# A helical minibinder against a Streptomycetaceae primase/polymerase domain protein

The target is a DNA primase/polymerase bifunctional N-terminal domain-containing protein from Streptomycetaceae. The site combines the largely hydrophobic face of a helix near its N-terminus with an adjoining strand and several loops. The binder has 65 residues and three helices.

Target sequence: MAPRSVVDTDMQDLAARVRSLMDLINGRPMCLPLGGQFFDIVTTANGDAARAVVRLLDEQQVDGCGPVIDDPAHGRFHWLVPPGSSTRWAPHRYAICLGRPHEITLPPLDQLEPPGSYWLRPLTASRLVPTAPLRDFLDRFQPTPPPHEALLAAELKAV

Starting binder sequence: DFNRMFEFLSLLKRLKELADFLADDDGDGEEKEEKKEEALRILRIIEENFPDILDESEEFREILQ

Backbone model:
């Protein structure tokens, strides 16, 4: 059996190092600032009303609902919406929209199931949750009102 | 509009495709060299433009060496 060329070994070593990097990134939480060129967050209760909104957005929107985190420890959904949504968000009884200067700790990108916070709808390269349709459905389905903004901001850091 | 998280995730997706290609024993050596160069460019882009997303841990630096 002939030995592999030095070039083939080098390519396989690089591929293995790249895979290690991707496993590290996908398997760890990520702390990001809200706003700017990332996203803002709408936070709601995670009960049956909010779950219905997720399903309706999945059906209504061509590319589905967009990324949603379920935080079962606190009973929250966190919806990733376009950055700047919080500056245009009027007060809402059933949801609070947070942006700058808050931060969020995202669950690992590959965490798609409990236990802990996980992606009810995954974060992909293609879309965020559309803020206006989300708000319209929240008006209709009226999930349990969330607690005040300061508590939710602290919870985002602890996700 | 430009979204940094979307760009980062797109680069990771491409990097995975390149890693899979480079690990394939059957590939053309010249094509593998071109893909290697693209993977190294993407790694440099990630290191230079997304340090705030990457933890600056020793683990990341060791992988990128």
């Amino acid at each position: 059996m002939a030995p592999r060329s030095v070039v083939d070994t080098d390519m396989q070593d690089l591929a293995a190092r790249v895979r290690s990097l991707m496993d590290l990134i996908n398997g760890r939480p990520m702390c990001l600032p809200l706003g700017g060129q990332f996203f803002d967050i709408v936070t709601t209760a995670n009960g049956d009303a909010a779950r219905a909104v997720v399903r309706l957005l999945d059906e209504q929107q061509v590319d589905g609902c967009g990324p949603v985190i379920d935080d079962p420890a606190h009973g929250r959904f966190h919806w990733l919406v376009p950055p700047g949504s919080s500056t245009r968000w009027a007060p809402h009884r059933y949801a609070i929209c947070l942006g700058r200067p808050h931060e969020i700790t995202l669950p690992p990108l590959d965490q798609l199931e409990p236990p802990g916070s996980y992606w009810l709808r995954p974060l992909t390269a293609s879309r965020l949750v559309p803020t206006a349709p989300l708000r319209d459905f929240l008006d209709r389905f009226q999930p349990t009102p969330p607690p005040h903004e300061a508590l939710l901001a602290a919870e985002l850091k602890a996700v | 509009d430009f979204n940094r998280m979307f760009e980062f995730l797109s680069l990771l997706k491409r990097l995975k495709e390149l890693a899979d290609f480079l690990a394939d024993d059957d590939g053309d050596g010249e094509e593998k060299e071109e893909k290697k160069e693209e993977a190294l460019r993407i790694l440099r882009i990630i290191e230079e433009n997304f340090p705030d997303i990457l933890d600056e841990s020793e683990e990341f630096r060791e992988i990128l060496q």

Nothing here was measured: the structures and the effects on binding are all computational predictions.

In the starting model, the binder's N-terminal end lies against two target loops, one carrying Q37 and F38 and the other running from L123 to L128. Its first helix continues along the target's helix, past I25, M22, V18 and A15. Its second helix meets target M11 and L14, and its third meets target L21 and L24. Each design is made from the current lead, initially the starting binder, and compared with it. Mutations always refer to the binder.

## The target's loops and the start of its helix

For F6Y, predicted affinity declines from the current lead. F6, early in the binder's first helix, lies along the target loop from T124 to L128. Tyrosine adds hydrogen bonds to the backbone of target R127 and L128 but gives up T124, and more distant contacts with target L14 and R17 also go. The new bonds may not repay the cost of taking a hydroxyl out of water.

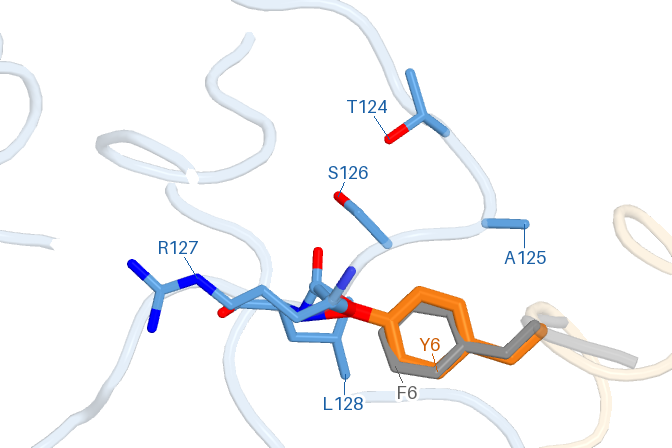
F6Y beside target T124 to L128, with the old side chain in gray, the new one in orange and target residues in blue. In every panel, a dashed line is a polar contact in that particular model; only those that persist from model to model count as bonds in the text.

If K36V were made, binding would be expected to suffer severely. K36, in the binder's second helix, lays its aliphatic stem against target M11 and L14 and forms a salt bridge with target D10. Valine keeps the hydrophobic contacts but cannot pair with the aspartate. The salt bridge from binder D20 to target R19 also disappears, as does the contact of binder A19 with target A15, so the damage may extend to how the first helix sits.

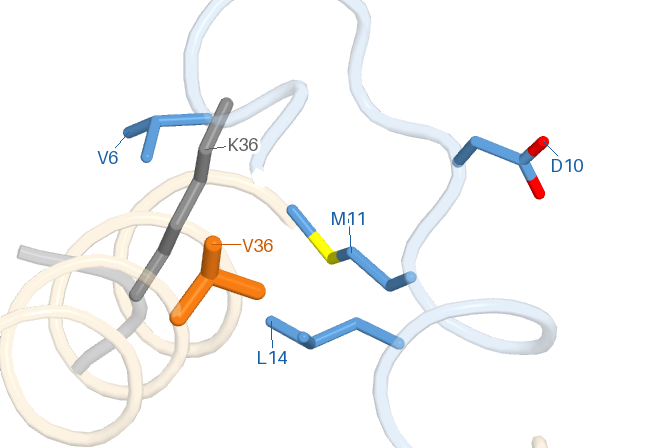
K36V with target V6, D10, M11 and L14.

Once L9F is made, the modelled interaction is weakened. L9, in the binder's first helix, rests against target L123, T124 and A125. The phenyl ring reaches target L109 but loses T124, while binder I53 loses its contact with target L32. A broad, rigid ring probably fits this spot less well than an aliphatic chain.

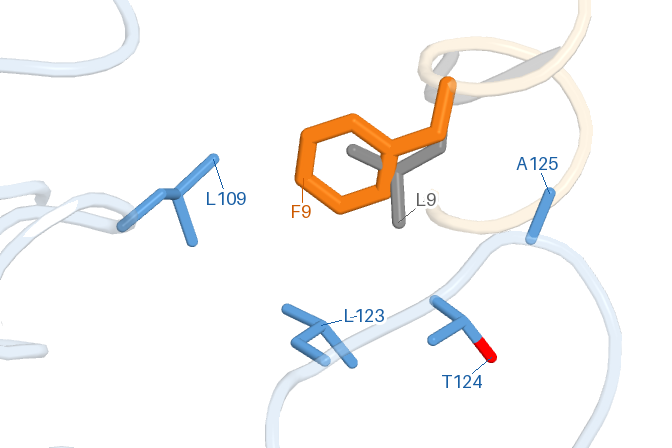
L9F among target L109, L123, T124 and A125.

## Along the target's helix and across to the loops

For R4E/L12H/L43V, the prediction is a steep decline in affinity. In the current lead, binder R4 lies against target Q37 and F38 and shares a backbone hydrogen bond with Q37. Binder L12 covers target I25, and binder L43 just grazes target L14, V18 and L21. The mutant cannot be placed reliably on the target, so there are no new contacts to read. The charge reversal, the polar histidine or the smaller side chain in the second helix could each be responsible.

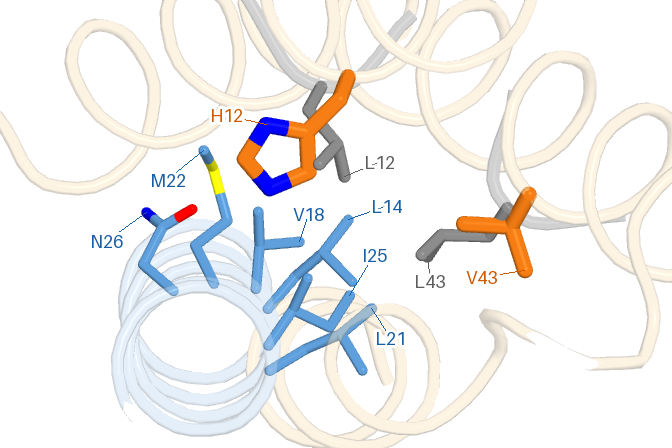
L12H and L43V, laid onto the earlier design's pose, near target L14, V18, L21 and I25.

With F60I, binding is expected to improve. F60, in the binder's third helix, spreads over target L21, L24, I25 and R28, whereas isoleucine touches only the two leucines. Binder D55 gains a backbone hydrogen bond with target R28, although binder D25 loses its hydrogen bond to target Q12. Removing the ring may let the preceding binder loop settle against the arginine. This design becomes the current lead.

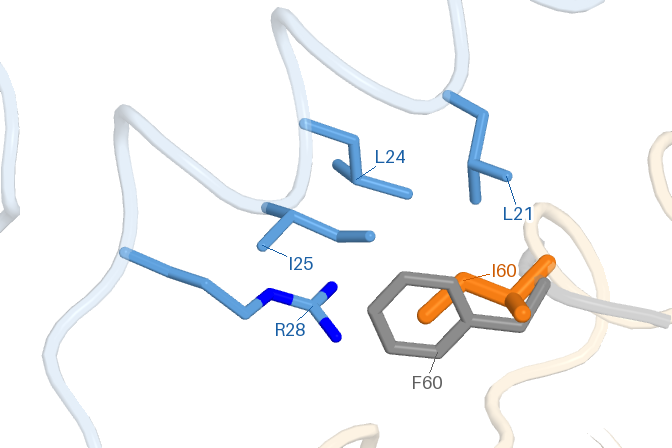
F60I facing target L21, L24, I25 and R28.

Once F6P is made, the predicted interaction is undermined. Binder F6 now contacts target A125 to L128; proline touches only T124, and the binder shifts. Binder D1 and N3 find new hydrogen bonds to that loop's backbone, but the bonds from binder N3 and R4 to the backbone of target F38 and Q37 are lost. Proline's constrained backbone probably reorients the N-terminus, which trades its hold on one loop for bonds to the other.

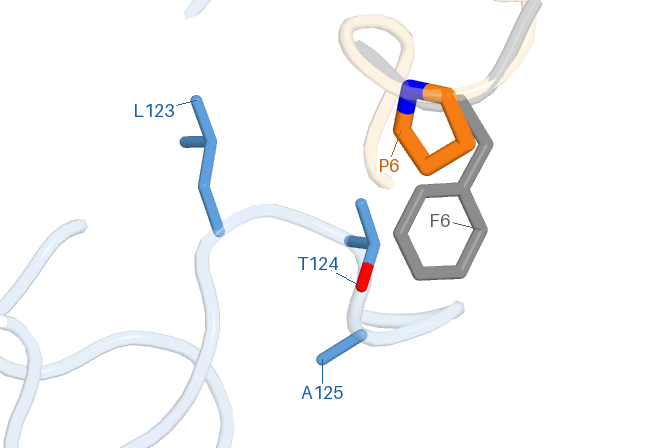
F6P near target L123, T124 and A125, with the old binder laid onto the new pose.

For F8Y/D20Q/I63W, computed affinity falls far below the current lead. Beforehand, binder F8 touches target I25, binder D20 pairs with target R19, and binder I63 sits against target R17, S20 and L21, with a backbone hydrogen bond to R17. The mutations add a hydroxyl at a hydrophobic contact, remove a paired charge and put a bulky ring on the third helix. No dependable bound arrangement emerges, and their effects cannot be separated.

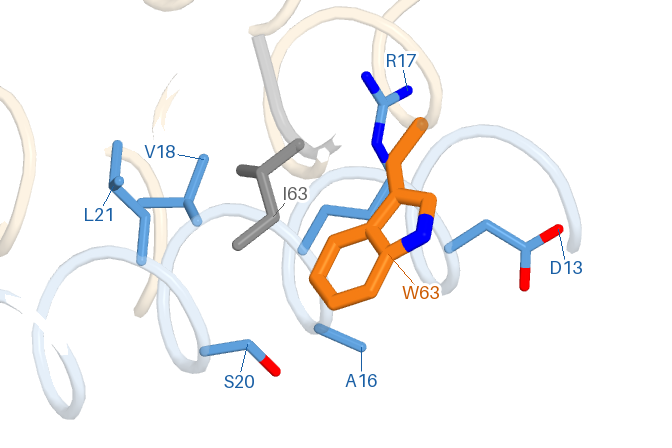
I63W, laid onto the earlier design's pose, near target R17, S20 and L21.

## The binder's first helix and its flanks

If N3L/F6Q/K32V were made, predicted binding would be badly compromised. Binder N3 exchanges its hydrogen bond to the target F38 backbone for leucine contacts with target Q37, F38, P83 and L128. Glutamine at position 6 touches only target A125, bonding to its backbone, and valine at 32 loses the lysine's steady contact with target M11. The extra hydrophobic surface at position 3 apparently cannot offset losses at both ends of the interface.

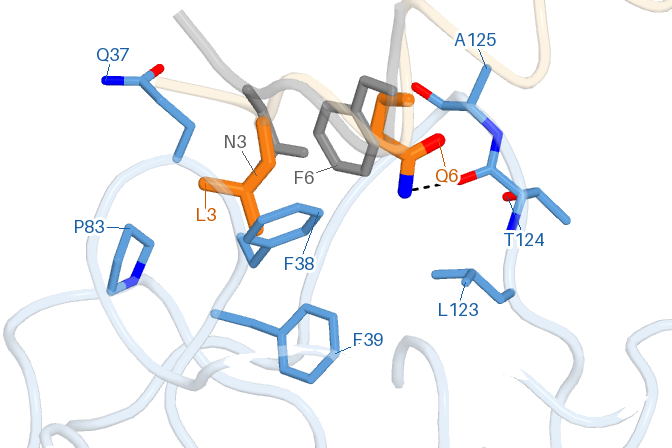
F6Q and N3L with target Q37, F38, P83 and L123 to A125.

Once K16L is made, the modelled interaction is greatly weakened. K16, midway along the binder's first helix, leans on target M22, and with leucine the binder has no well-defined placement. Leucine would seem a reasonable partner for methionine, so this contact does not explain the result.

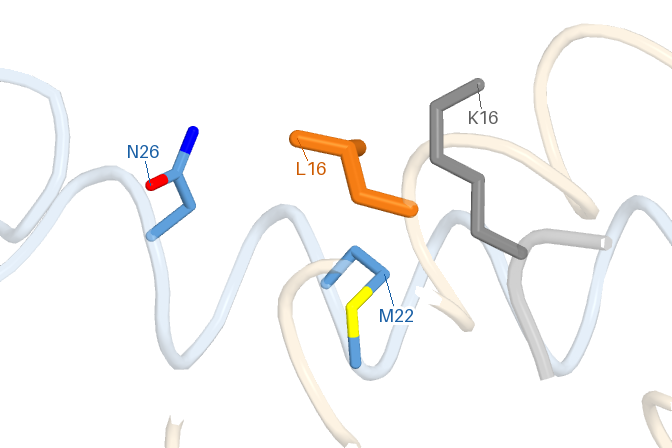
K16L beside target M22 and N26.

For M5I/F6L/L9I, predicted affinity improves over the current lead. Binder position 5 moves from target M30 and L123 to F38, F39 and L123, bridging the two loops. Leucine at 6 keeps target A125, R127 and L128, giving up S126. Isoleucine at 9 adds target L109 while keeping L123, T124 and A125, which phenylalanine did not manage. The backbone hydrogen bond between binder D55 and target R28 is lost. Branched aliphatic side chains seem to fit these loops well, though no single mutation can take the credit. All three join F60I in the current lead.

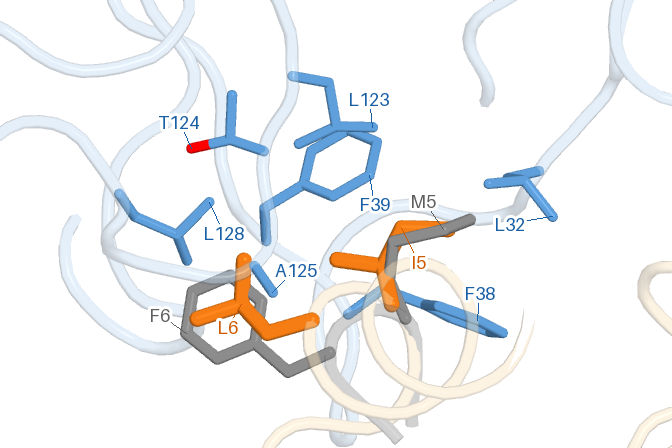
F6L and M5I among target F38, F39, L123, A125 and L128.

With R4Y/D20P/L64R, binding would be expected to deteriorate sharply. Tyrosine at 4 still lies against target Q37 and F38 but lacks the backbone hydrogen bond. Proline at 20 abolishes the salt bridge with target R19 and, having no amide hydrogen, may distort the first helix; in keeping with that, target A15 now meets binder L22 instead of A19. Binder L64 only brushes target R17 and L21, and arginine there finds no steady partner. The proline is a natural suspect, but it is not tested alone.

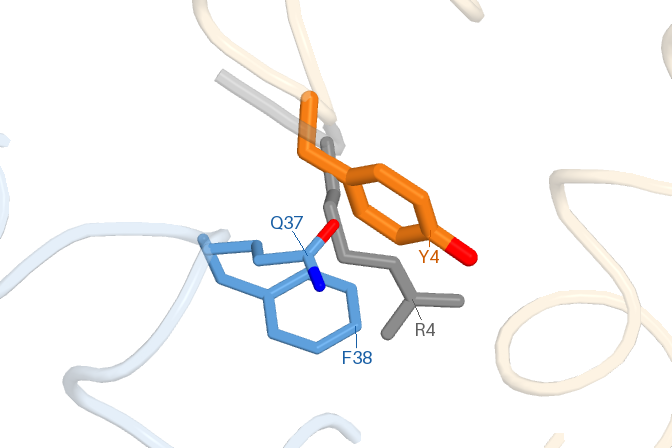
R4Y against target Q37 and F38.

Once L6W/S10I/D25T is made, the predicted interaction is severely undermined. In the current lead, binder L6 fits against target A125, R127 and L128, binder S10 skims target A125, and binder D25, in the loop after the first helix, is modelled hydrogen bonding to target Q12. The mutant gives no trustworthy complex. Two larger side chains a helical turn apart may crowd the target loop, though losing the aspartate could matter too.

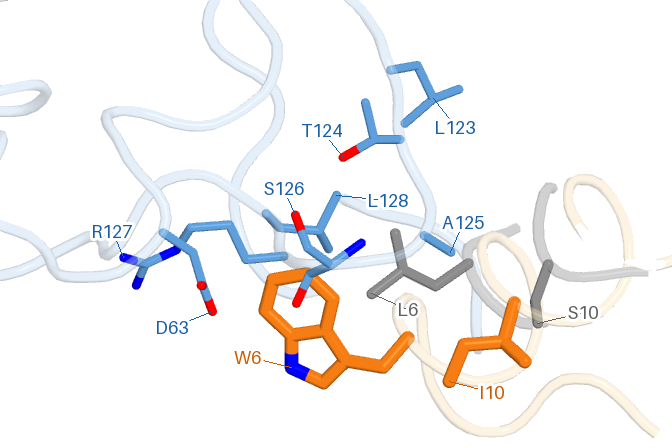
L6W and S10I, laid onto the earlier design's pose, beside target D63 and L123 to L128.

## The helix face around target V18 and the loop at A125

For L43F, computed affinity declines. L43, in the binder's second helix, hardly reaches target L14, V18 and L21, while phenylalanine makes full contact with all of them and with R17. However, the salt bridge from binder D20 to target R19 is lost. The ring may act as a wedge, gaining local contact at the expense of the neighbouring first helix.

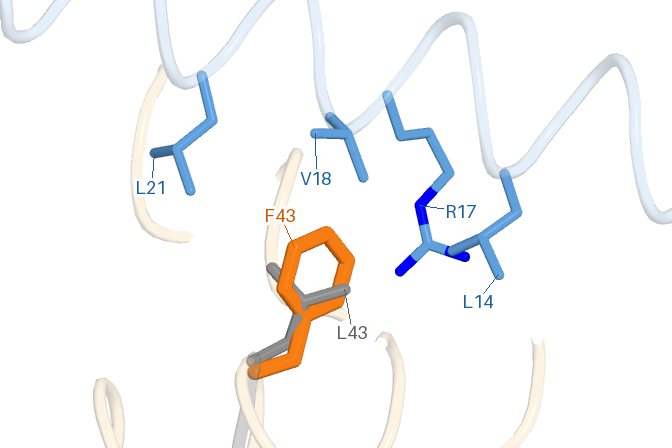
L43F facing target L14, R17, V18 and L21.

If L6K were made, predicted binding would be much poorer. Binder L6 touches target A125, R127 and L128, and lysine retains only A125. A positive charge is probably ill suited to a spot beside a leucine and an arginine. As a single mutation, this shows how sensitive the model is to position 6.

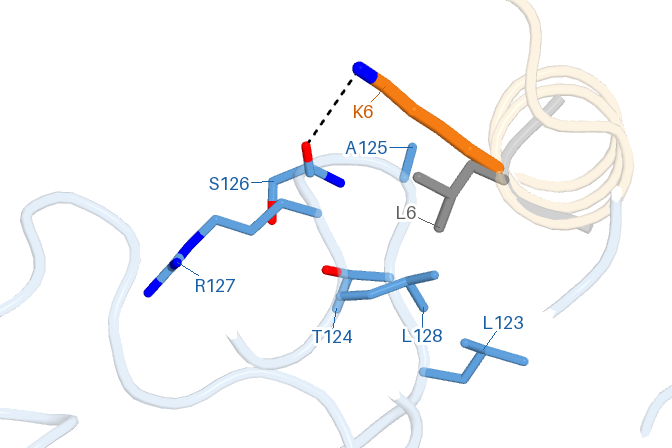
L6K beside the target loop from L123 to L128.

Once I5V/K16A/I63W is made, the modelled interaction weakens. Valine at 5 keeps target F39 but loses F38 and L123, so it no longer bridges the loops. Alanine at 16 sits against target M22, which the lysine only grazes in the current lead. Tryptophan at 63 exchanges target S20 for L24, keeps R17 and L21, and adds a hydrogen bond to the R17 backbone. The shorter reach at position 5 is a plausible cause, but the other mutations may contribute.

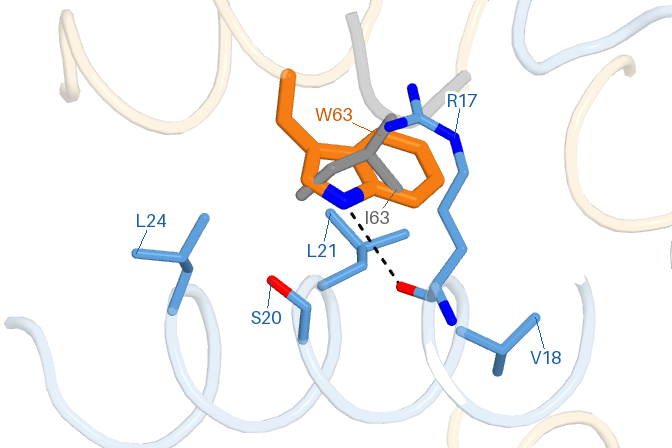
I63W with target R17, V18, S20, L21 and L24.

For A19T, the prediction is a large drop in affinity. A19, in the binder's first helix, sits against target A15 and V18, and threonine touches the same pair. The losses lie nearby: binder A23 gives up a backbone hydrogen bond with target Q12, and binder E33 and K36 lose target M11 and L14, respectively. The helices probably approach too closely here to take a larger, polar, beta-branched side chain without moving apart.

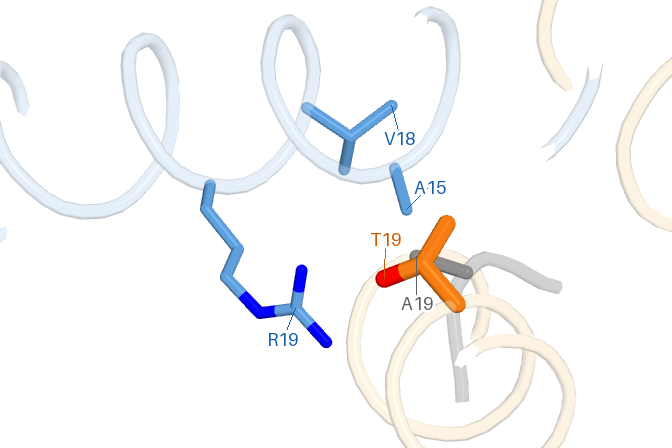
A19T against target A15, V18 and R19.

With A39V, binding is expected to improve greatly. A39, in the binder's second helix, scarcely reaches target L14, and valine closes the gap to make a proper hydrophobic contact. Farther off, target R28 gains a backbone hydrogen bond with binder I53 and a contact with binder E56, while binder L54 leaves target I25. Filling this small space may help seat the whole binder, although the link to the distant changes is uncertain. The mutation is kept.

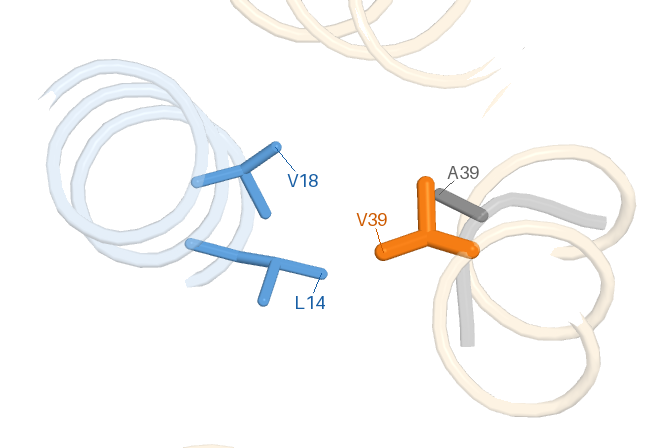
A39V beside target L14 and V18.

## The whole interface

The best design overall carries M5I/F6L/L9I/A39V/F60I. It is predicted to bind far better than the starting binder, and its interface is modelled with confidence.

Final binder sequence: DFNRILEFISLLKRLKELADFLADDDGDGEEKEEKKEEVLRILRIIEENFPDILDESEEIREILQ

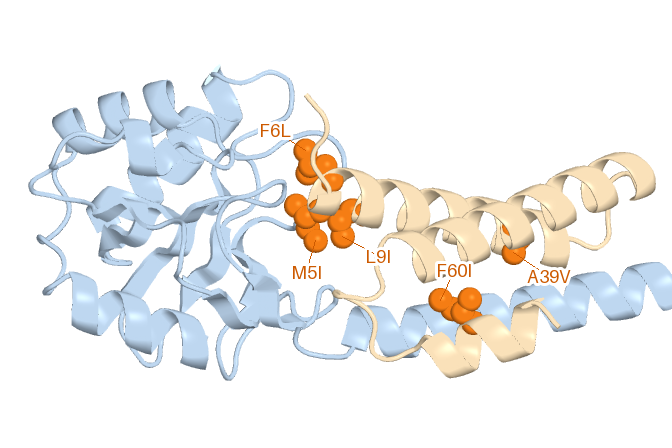
The final complex, with the target in pale blue, the binder in pale orange and the side chains that differ from the start as orange spheres.

At the target's loops, the predictions favor medium-sized, branched hydrophobic side chains: isoleucine at binder position 5 against target F38, F39 and L123, leucine at 6 against A125, R127 and L128, and isoleucine at 9 reaching L109. These three are supported as a set. Beside them, every lead keeps the hydrogen bonds from binder N3 and R4 to the backbone of target F38 and Q37.

Along the target's helix, they favor matching each side chain to the space available: alanine at binder 19 opposite target A15 and V18, valine at 39 against target L14, and isoleucine at 60 against target L21. Around that hydrophobic strip, the best design has salt bridges from binder D20 to target R19 and from binder D55 and E56 to target R28. Lysine is preferred to leucine at binder 16 and to valine at 36, although the final model lacks the salt bridge to target D10, so that pairing may not be the reason.

The predictions argue against tyrosine, proline or lysine at binder position 6, phenylalanine at 9, 43 or 60, and threonine at 19. Extra local contact is a poor guide by itself, since F6Y and L43F both add interactions and still lower predicted affinity. What the models favor is a modest aliphatic adjustment that fits its space and leaves the neighbouring helices and loops well seated.